# Substitutions in a minibinder against a sterol-binding domain protein

The target, a sterol-binding domain protein: MSDLAAITQKITAAVGENSGLGKIVKLDFGDDGKILINAANVPNVVSNEDGPADTTVVVSIDNLKALAQGQLDPMMAFMQGKLKIIGDMGIAQKLVPLLKG

The starting minibinder, 84 residues long: SMTRAEAYVRIRQLREFLEYEVDKLLAKGPTREELREFLEKLDEFEEAYLELFRQQGVTSRYYRRQVEEAFDAARRRVRRRLGQ

Co-folded model of the target and the binder:
């Protein structure tokens, strides 16, 4: 199972039917792919296809795992350029607690 | 290395990020100690962000000043609450 497939499976489980995000969030892993979390409607839909989003979070898969495990502080990750947020900051900040479980 | 366009985008995102974090802090009715702790974190964050720019080859004092001004704006908002 690829790193993308594994993290997609984990995110799908974490999102469930209603993540509470309320908007469309894209995780952009660059060359490693994308996860689109469509939470504009219930049930929420997670896919690896690209599309428009209210918020895009640009991050490596490894850094996303570190954020989810509590190994990397989100604010410091942003300051260090490990995390880039395009669009709504509030939606993006809901994502890290969701991934921690 | 970071291009001029990339530096501009990163500074704009920094301002938005800091504005959101200060808004969130102030909205929860923080104690004076929480406000002082946040000011200390802003110093740490500023050092990290300036180091990011240095590591990316940003040599322009204009962009360095823009980063510093973004953090100073956040500090002024927090210090204003401390004075109340």
């Amino acid at each position: 199972m690829s790193d993308l497939a594994a993290i997609t499976q984990k995110i799908t489980a974490a999102v469930g039917e209603n993540s509470g995000l309320g908007k469309i969030v894209k995780l952009d892993f660059g060359d490693d792919g994308k996860i689109l979390i469509n939470a504009a409607n219930v049930p929420n839909v997670v896919s690896n296809e690209d599309g428009p989003a209210d918020t895009t979070v640009v991050v490596s898969i490894d850094n996303l795992k570190a954020l989810a495990q509590g190994q990397l502080d989100p604010m410091m990750a942003f300051m260090q350029g490990k995390l880039k947020i395009i669009g709504d900051m509030g939606i993006a900040q809901k994502l890290v607690p969701l991934l921690k479980g | 290395s970071m291009t001029r366009a990339e530096a501009y985008v990163r500074i704009r995102q920094l301002r938005e990020f800091l504005e959101y974090e200060v808004d969130k802090l102030l909205a929860k009715g923080p104690t004076r100690e929480e406000l002082r702790e946040f000011l200390e974190k802003l110093d740490e964050f500023e050092e990290a962000y300036l180091e990011l720019f240095r590591q990316q080859g940003v040599t322009s004092r204009y962009y360095r000043r823009q980063v510093e001004e973004a953090f100073d704006a956040a500090r002024r908002r927090v210090r204003r609450r401390l004075g109340q």

The target site is rich in methionine. Helical residues M75, M76, F78, M79 and M89 form a hydrophobic surface, with polar groups supplied by D73, Q80, Q93 and the strand backbone at I85. Three binder helices meet this surface, each touching target M79.

Every gain, loss or tie described here is a computational estimate, and the structures too are computed rather than measured. Each mutant is built from and compared with the working design, the best sequence so far.

## 1. E21Q and L52I

For E21Q with L52I, the predicted binding verdict is strongly unfavorable. Binder E21, on helix 1, lies against target M75 and hydrogen-bonds to Q93, while binder L52, on helix 2, meets target Q80 and G81. The mutant cannot be placed reliably on the target. Either the lost charge or isoleucine's branching near the backbone could be responsible.

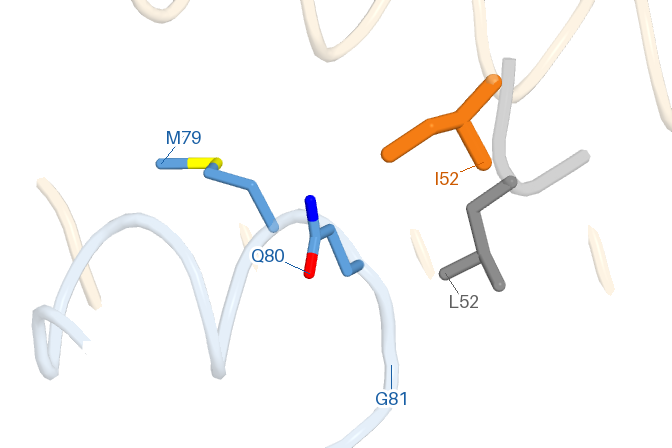
L52I is shown near target M79, Q80 and G81, with the old side chain gray, the new one orange and target residues blue. In every panel, a dashed line is a polar contact in that particular model; the description keeps to bonds found in a majority of the models.

## 2. L14Y and E21D

Predicted affinity falls sharply with L14Y and E21D. On helix 1, a bulky tyrosine replaces the leucine touching target M79, and aspartate shortens the acid that reaches target Q93. Crowding and lost reach are both plausible, but no dependable bound structure emerges to distinguish them.

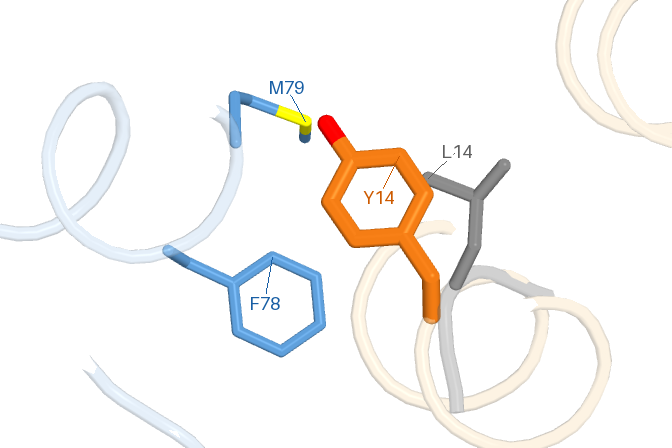
L14Y is overlaid on the earlier design's pose beside target F78 and M79.

## 3. E21I

Modelled with the target, the E21I mutant appears to be a much weaker binder. Its placement is uncertain, and isoleucine's side chain cannot reproduce the hydrogen bond to target Q93. This single substitution suggests that glutamate matters here, and its loss may also contribute to both preceding results.

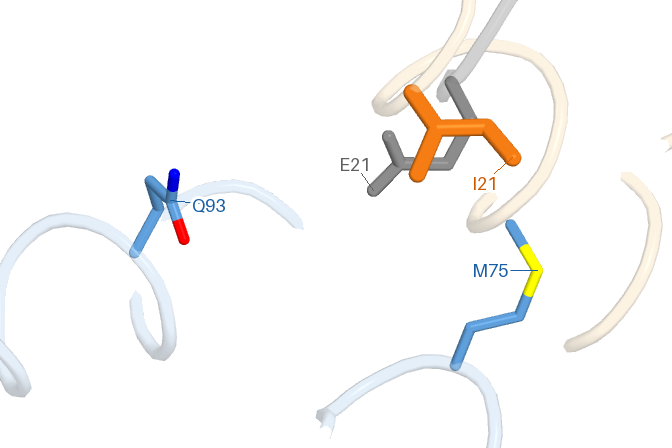
E21I is shown with target M75 and Q93.

## 4. Q13R and F17M

With Q13R and F17M, the binder is predicted to grip the target far less well. On helix 1, Q13 originally hydrogen-bonds to the backbone of target I85, and binder F17 rests against target M75, F78, M79 and M89. Exchanging an amide for a cation and a ring for a flexible chain leaves no convincing complex, and the two effects cannot be separated.

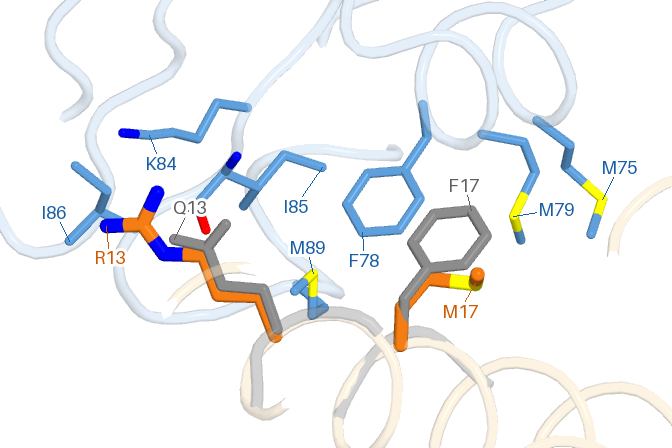
Q13R and F17M are overlaid on the earlier pose near target M75, F78, M79, I85 and M89.

## 5. K24Y

Compared with the working design, K24Y ranks far lower for predicted binding. Binder K24, on helix 1, only grazes target Q93, yet with an aromatic ring here the binder has no well-defined position on the target. So slight a contact does not explain the loss.

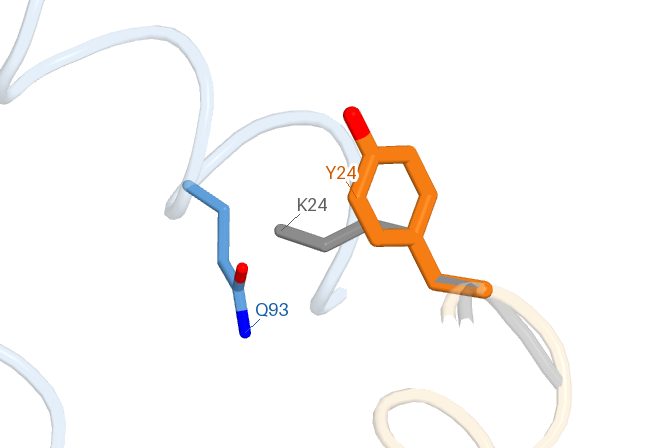
K24Y is superimposed on the earlier pose beside target Q93.

## 6. F71L

Set against the working design, F71L shows greatly inferior computed binding. Binder F71, on helix 3, touches target M79, and aromatic rings pair well with methionine's polarizable sulfur. The smaller leucine may give up that benefit, although the mutant's placement is too uncertain to tell.

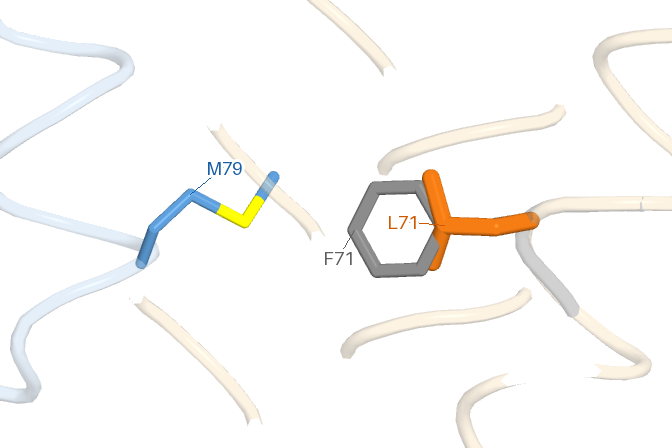
F71L is superimposed on the earlier pose beside target M79.

## 7. K24I

For K24I, the computed verdict is strongly unfavorable. A branched hydrocarbon replaces the lysine that brushes target Q93, and no reliable complex results. Together with K24Y, this hints that lysine's charge or flexibility matters in a way the contacts do not reveal. The starting sequence remains the working design.

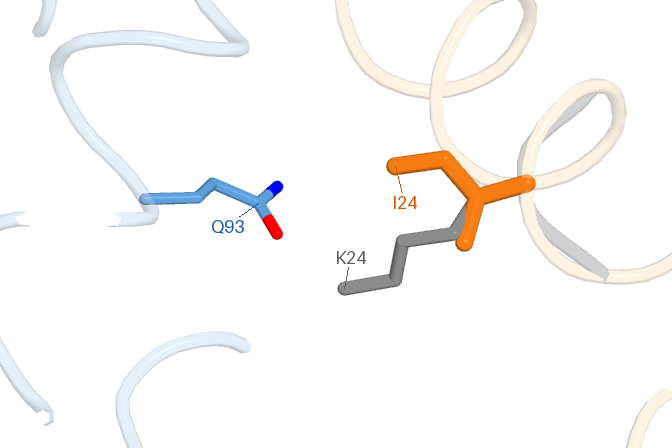
K24I is overlaid on the earlier pose near target Q93.

## 8. F45Y and L52E

Predicted affinity improves with F45Y and L52E. On helix 2, Y45 keeps the ring's contacts with target M75, M76 and M79 and adds a hydrogen bond to D73. Tyrosine seems suited to this boundary between methionines and an acidic loop residue.

Binder E52 touches target Q80, though not G81 in this model, and binder A48 gains contact with target M76. Neither substitution can take the credit alone, and both are carried forward.

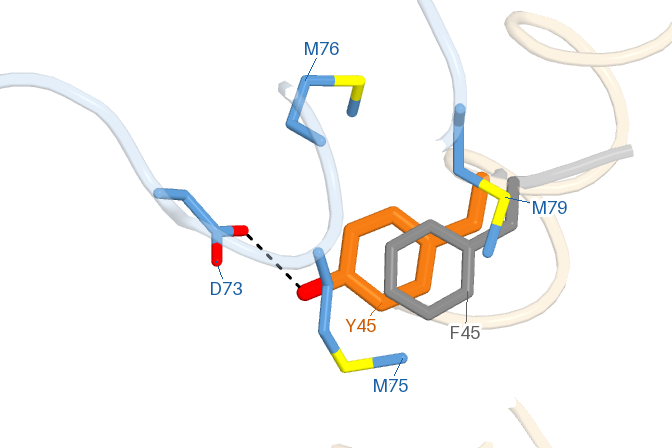
F45Y is shown with target D73, M75, M76 and M79.

## 9. Q13W

In the modelled complex, Q13W appears to be a weaker binder. Tryptophan leans on target I86 but gives up glutamine's hydrogen bond to the I85 backbone. The new packing apparently fails to repay the loss of a directed polar interaction, so Q13 stays.

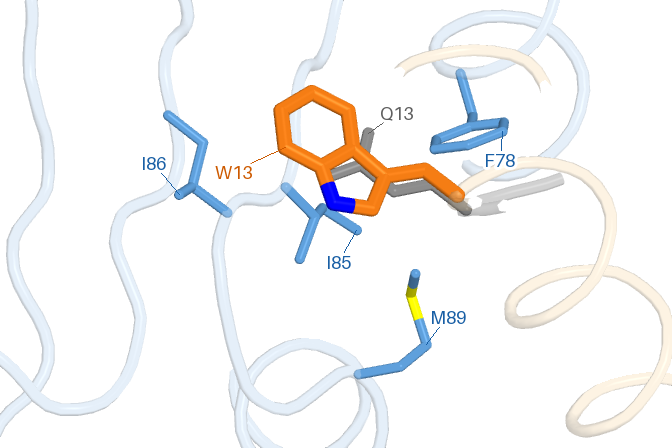
Q13W is shown with target F78, I85, I86 and M89.

## 10. E52V and F71Y

With E52V and F71Y, the binder is expected to hold the target much more weakly. V52 still meets target Q80, and Y71 still meets target M79. Binder Q13 and E44 even gain contacts with target M89 and M76, respectively, so the contacts do not explain the drop. Removing a charge or burying a hydroxyl might be costly, and neither substitution is kept.

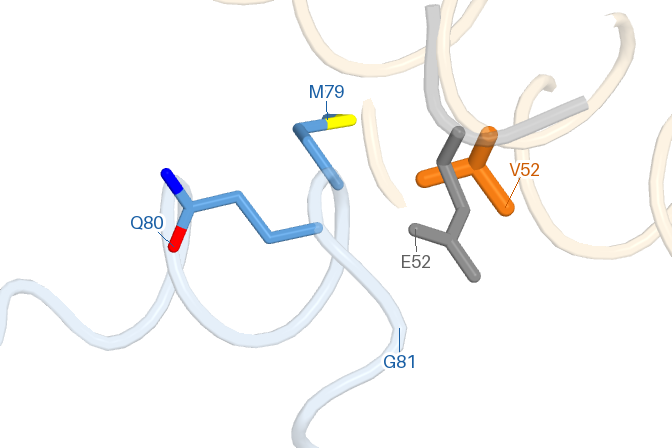
E52V is shown with target M79, Q80 and G81.

## 11. Y49F

Y49F ranks above the working design for predicted binding. This helix 2 ring contacts target M79 with or without its hydroxyl. Elsewhere, binder R10 on helix 1 gains hydrogen bonds to the backbone of target F78 and M79. Removing the hydroxyl may let the arginine settle there, illustrating how a substitution could act through another residue. F49 joins the working design.

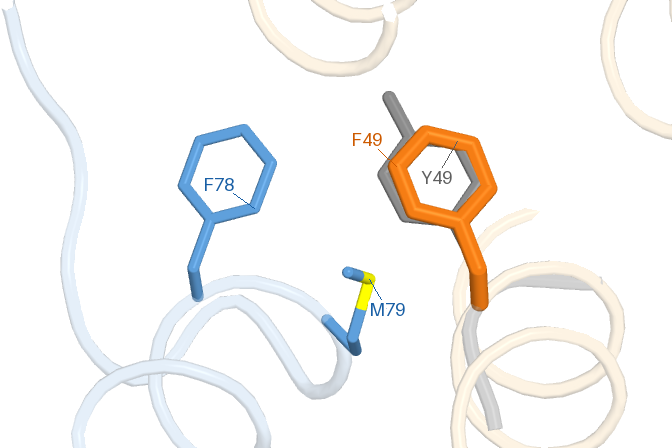
Y49F is shown with target F78 and M79.

## 12. F17I and F71W

Set against the working design, the F17I and F71W mutant is essentially indistinguishable in computed binding. Binder I17 retains target M75, F78 and M89 but loses Q93, which F17 touches at this stage. Binder W71 keeps a ring against target M79, while binder L14 loses target F78. Both substitutions may be tolerated, or their effects may cancel. Neither is adopted.

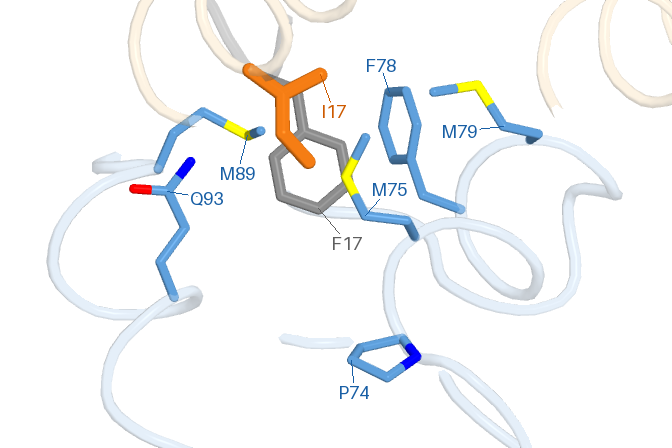
F17I is shown near target M75, F78, M89 and Q93.

## 13. V9E and Q55R

For V9E with Q55R, the predicted verdict is neutral. Neither position 9 on helix 1 nor position 55 on helix 2 makes lasting contact with the target, before or after. The new charges probably remain in solvent. Binder E16 picks up target M89 without evident benefit, and the working design is unchanged.

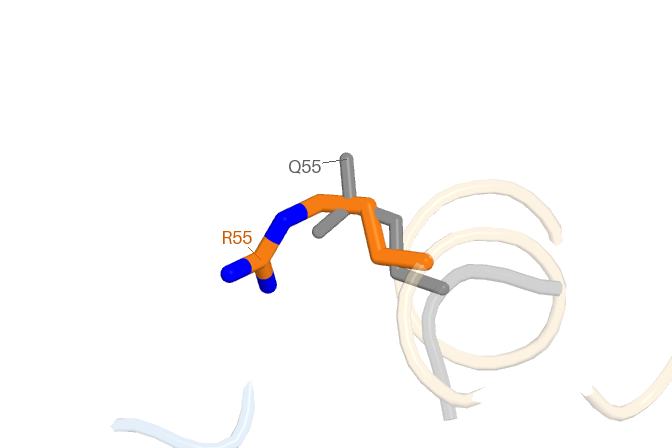
Q55R is shown with no target residue near enough to draw.

## 14. Y45Q and E52Q

Predicted affinity diminishes with Y45Q and E52Q. Binder Q45 reaches target M75 and M79 but loses M76 and the hydrogen bond to D73. Binder Q52 touches target Q80 and G81, as E52 now does in the working design. The contacts point toward the missing tyrosine, although the paired change prevents a firm assignment. Both are set aside.

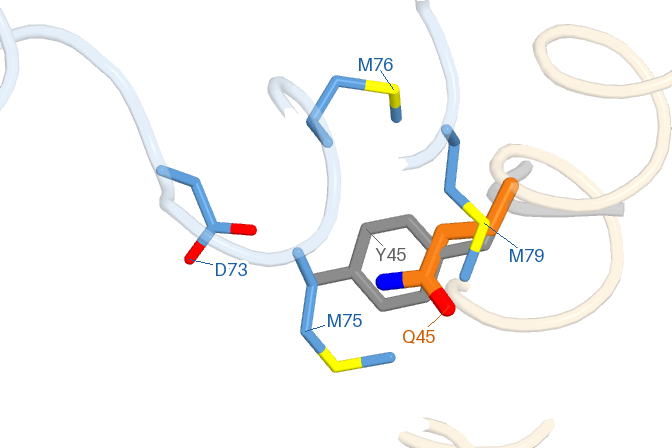
Y45Q is shown with target D73, M75, M76 and M79.

## 15. E52N

Modelled with the target, E52N appears to bind about equally well. The shorter, neutral asparagine stays against target Q80 and hydrogen-bonds to its backbone, but no longer touches G81. A negative charge therefore seems unnecessary here. With no clear gain, E52 stays.

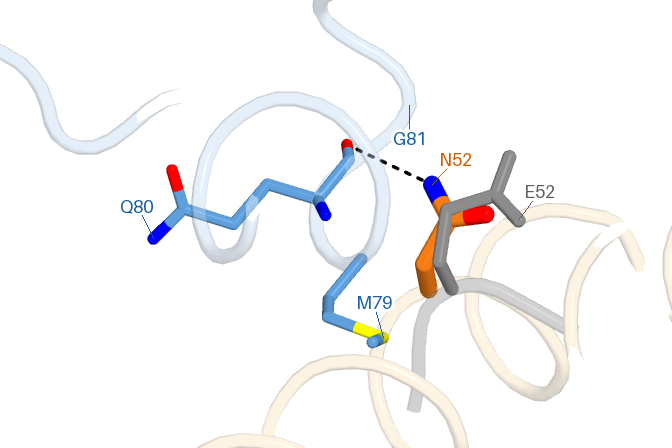
E52N is shown with target M79, Q80 and G81.

## 16. Y45R

With Y45R, the binder's predicted grip is far weaker. Arginine forms a salt bridge with target D73 and keeps M75, but loses M76 and M79. Helix 1 contacts also shift: binder L14 trades target F78 and M79 for M75, which binder L18 now touches too. Binder R10 gains packing against target M79 but loses its hydrogen bond to F78. A salt bridge apparently cannot replace the ring's fit among the methionines, so Y45 stays.

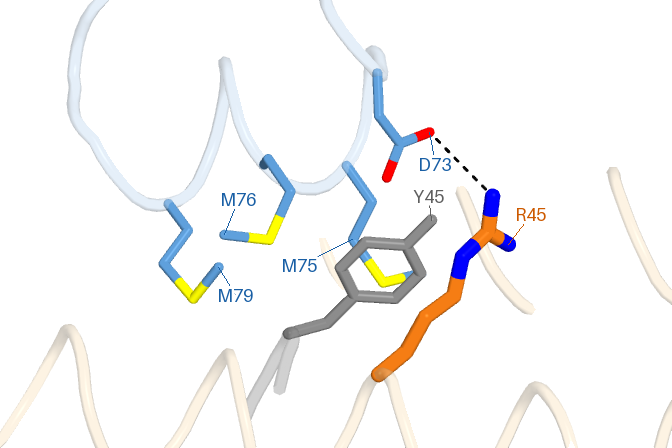
Y45R is shown with target D73, M75, M76 and M79.

## 17. F17A

Compared with the working design, F17A ranks higher for predicted binding. Phenylalanine touches target M75, F78, M89 and Q93, whereas alanine reaches only M75, so the contacts alone do not explain the gain. Removing a rigid ring may ease crowding, and alanine may also stabilize helix 1. A17 is carried forward.

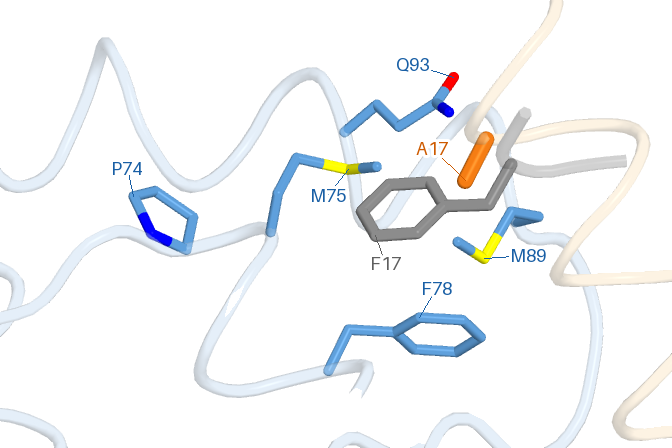
F17A is shown near target M75, F78, M89 and Q93.

## 18. A17L

Set against the working design, A17L shows about the same computed binding. Leucine keeps target M75 and adds F78, so position 17 apparently need not be tiny. Alanine and leucine both favor helices and lack a rigid ring, which may explain their similar standing. A17 is retained.

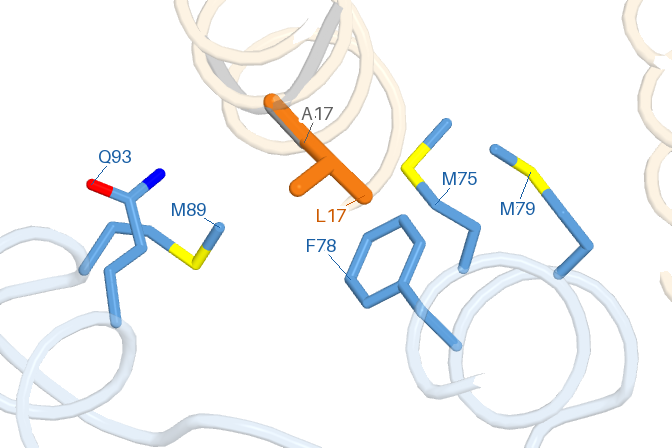
A17L is shown near target M75, F78, M79, M89 and Q93.

## What the target wants from a binder

The best design overall: SMTRAEAYVRIRQLREALEYEVDKLLAKGPTREELREFLEKLDEYEEAFLEEFRQQGVTSRYYRRQVEEAFDAARRRVRRRLGQ

It carries F17A, F45Y, Y49F and L52E. Its predicted binding is far better than that of the starting design, and its interface is modelled with confidence.

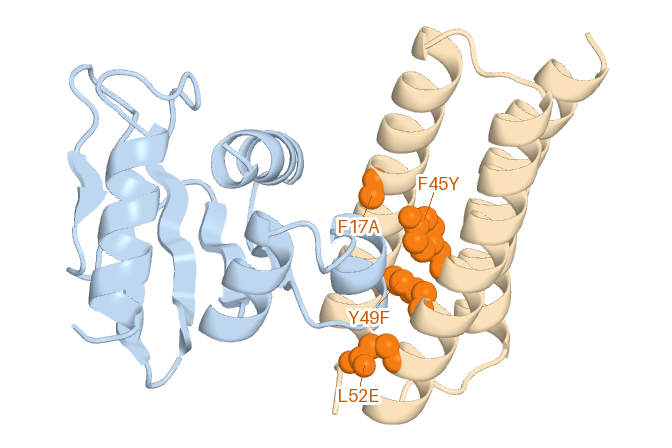
The final complex is shown with the target pale blue, the binder pale orange and the side chains that differ from the start as orange spheres.

The predictions favor a hydrophobic cluster around target M79, built from binder L14, Y45, F49 and F71. Position 45 does best with tyrosine, which spans the methionines and reaches target D73, while position 49 prefers a ring without the hydroxyl. Phenylalanine is the best-supported choice at 71, with tryptophan tolerated alongside F17I. Alanine or leucine suits position 17, opposite target M75.

Around this cluster, the models favor R10 and Q13 for hydrogen bonds to the target backbone, and a polar glutamate or asparagine at 52 beside target Q80. They also favor keeping binder E21, against target M75, and K24, whose role is unexplained. Binder Y20 touches target Q93 but is untested.

The predictions argue against tryptophan at 13, hydrophobic replacements at 21 or 24, leucine at 71 and loss of the ring at 45, even in exchange for a salt bridge. Isoleucine and valine at 52 are also suspect, although each appears only with a second substitution.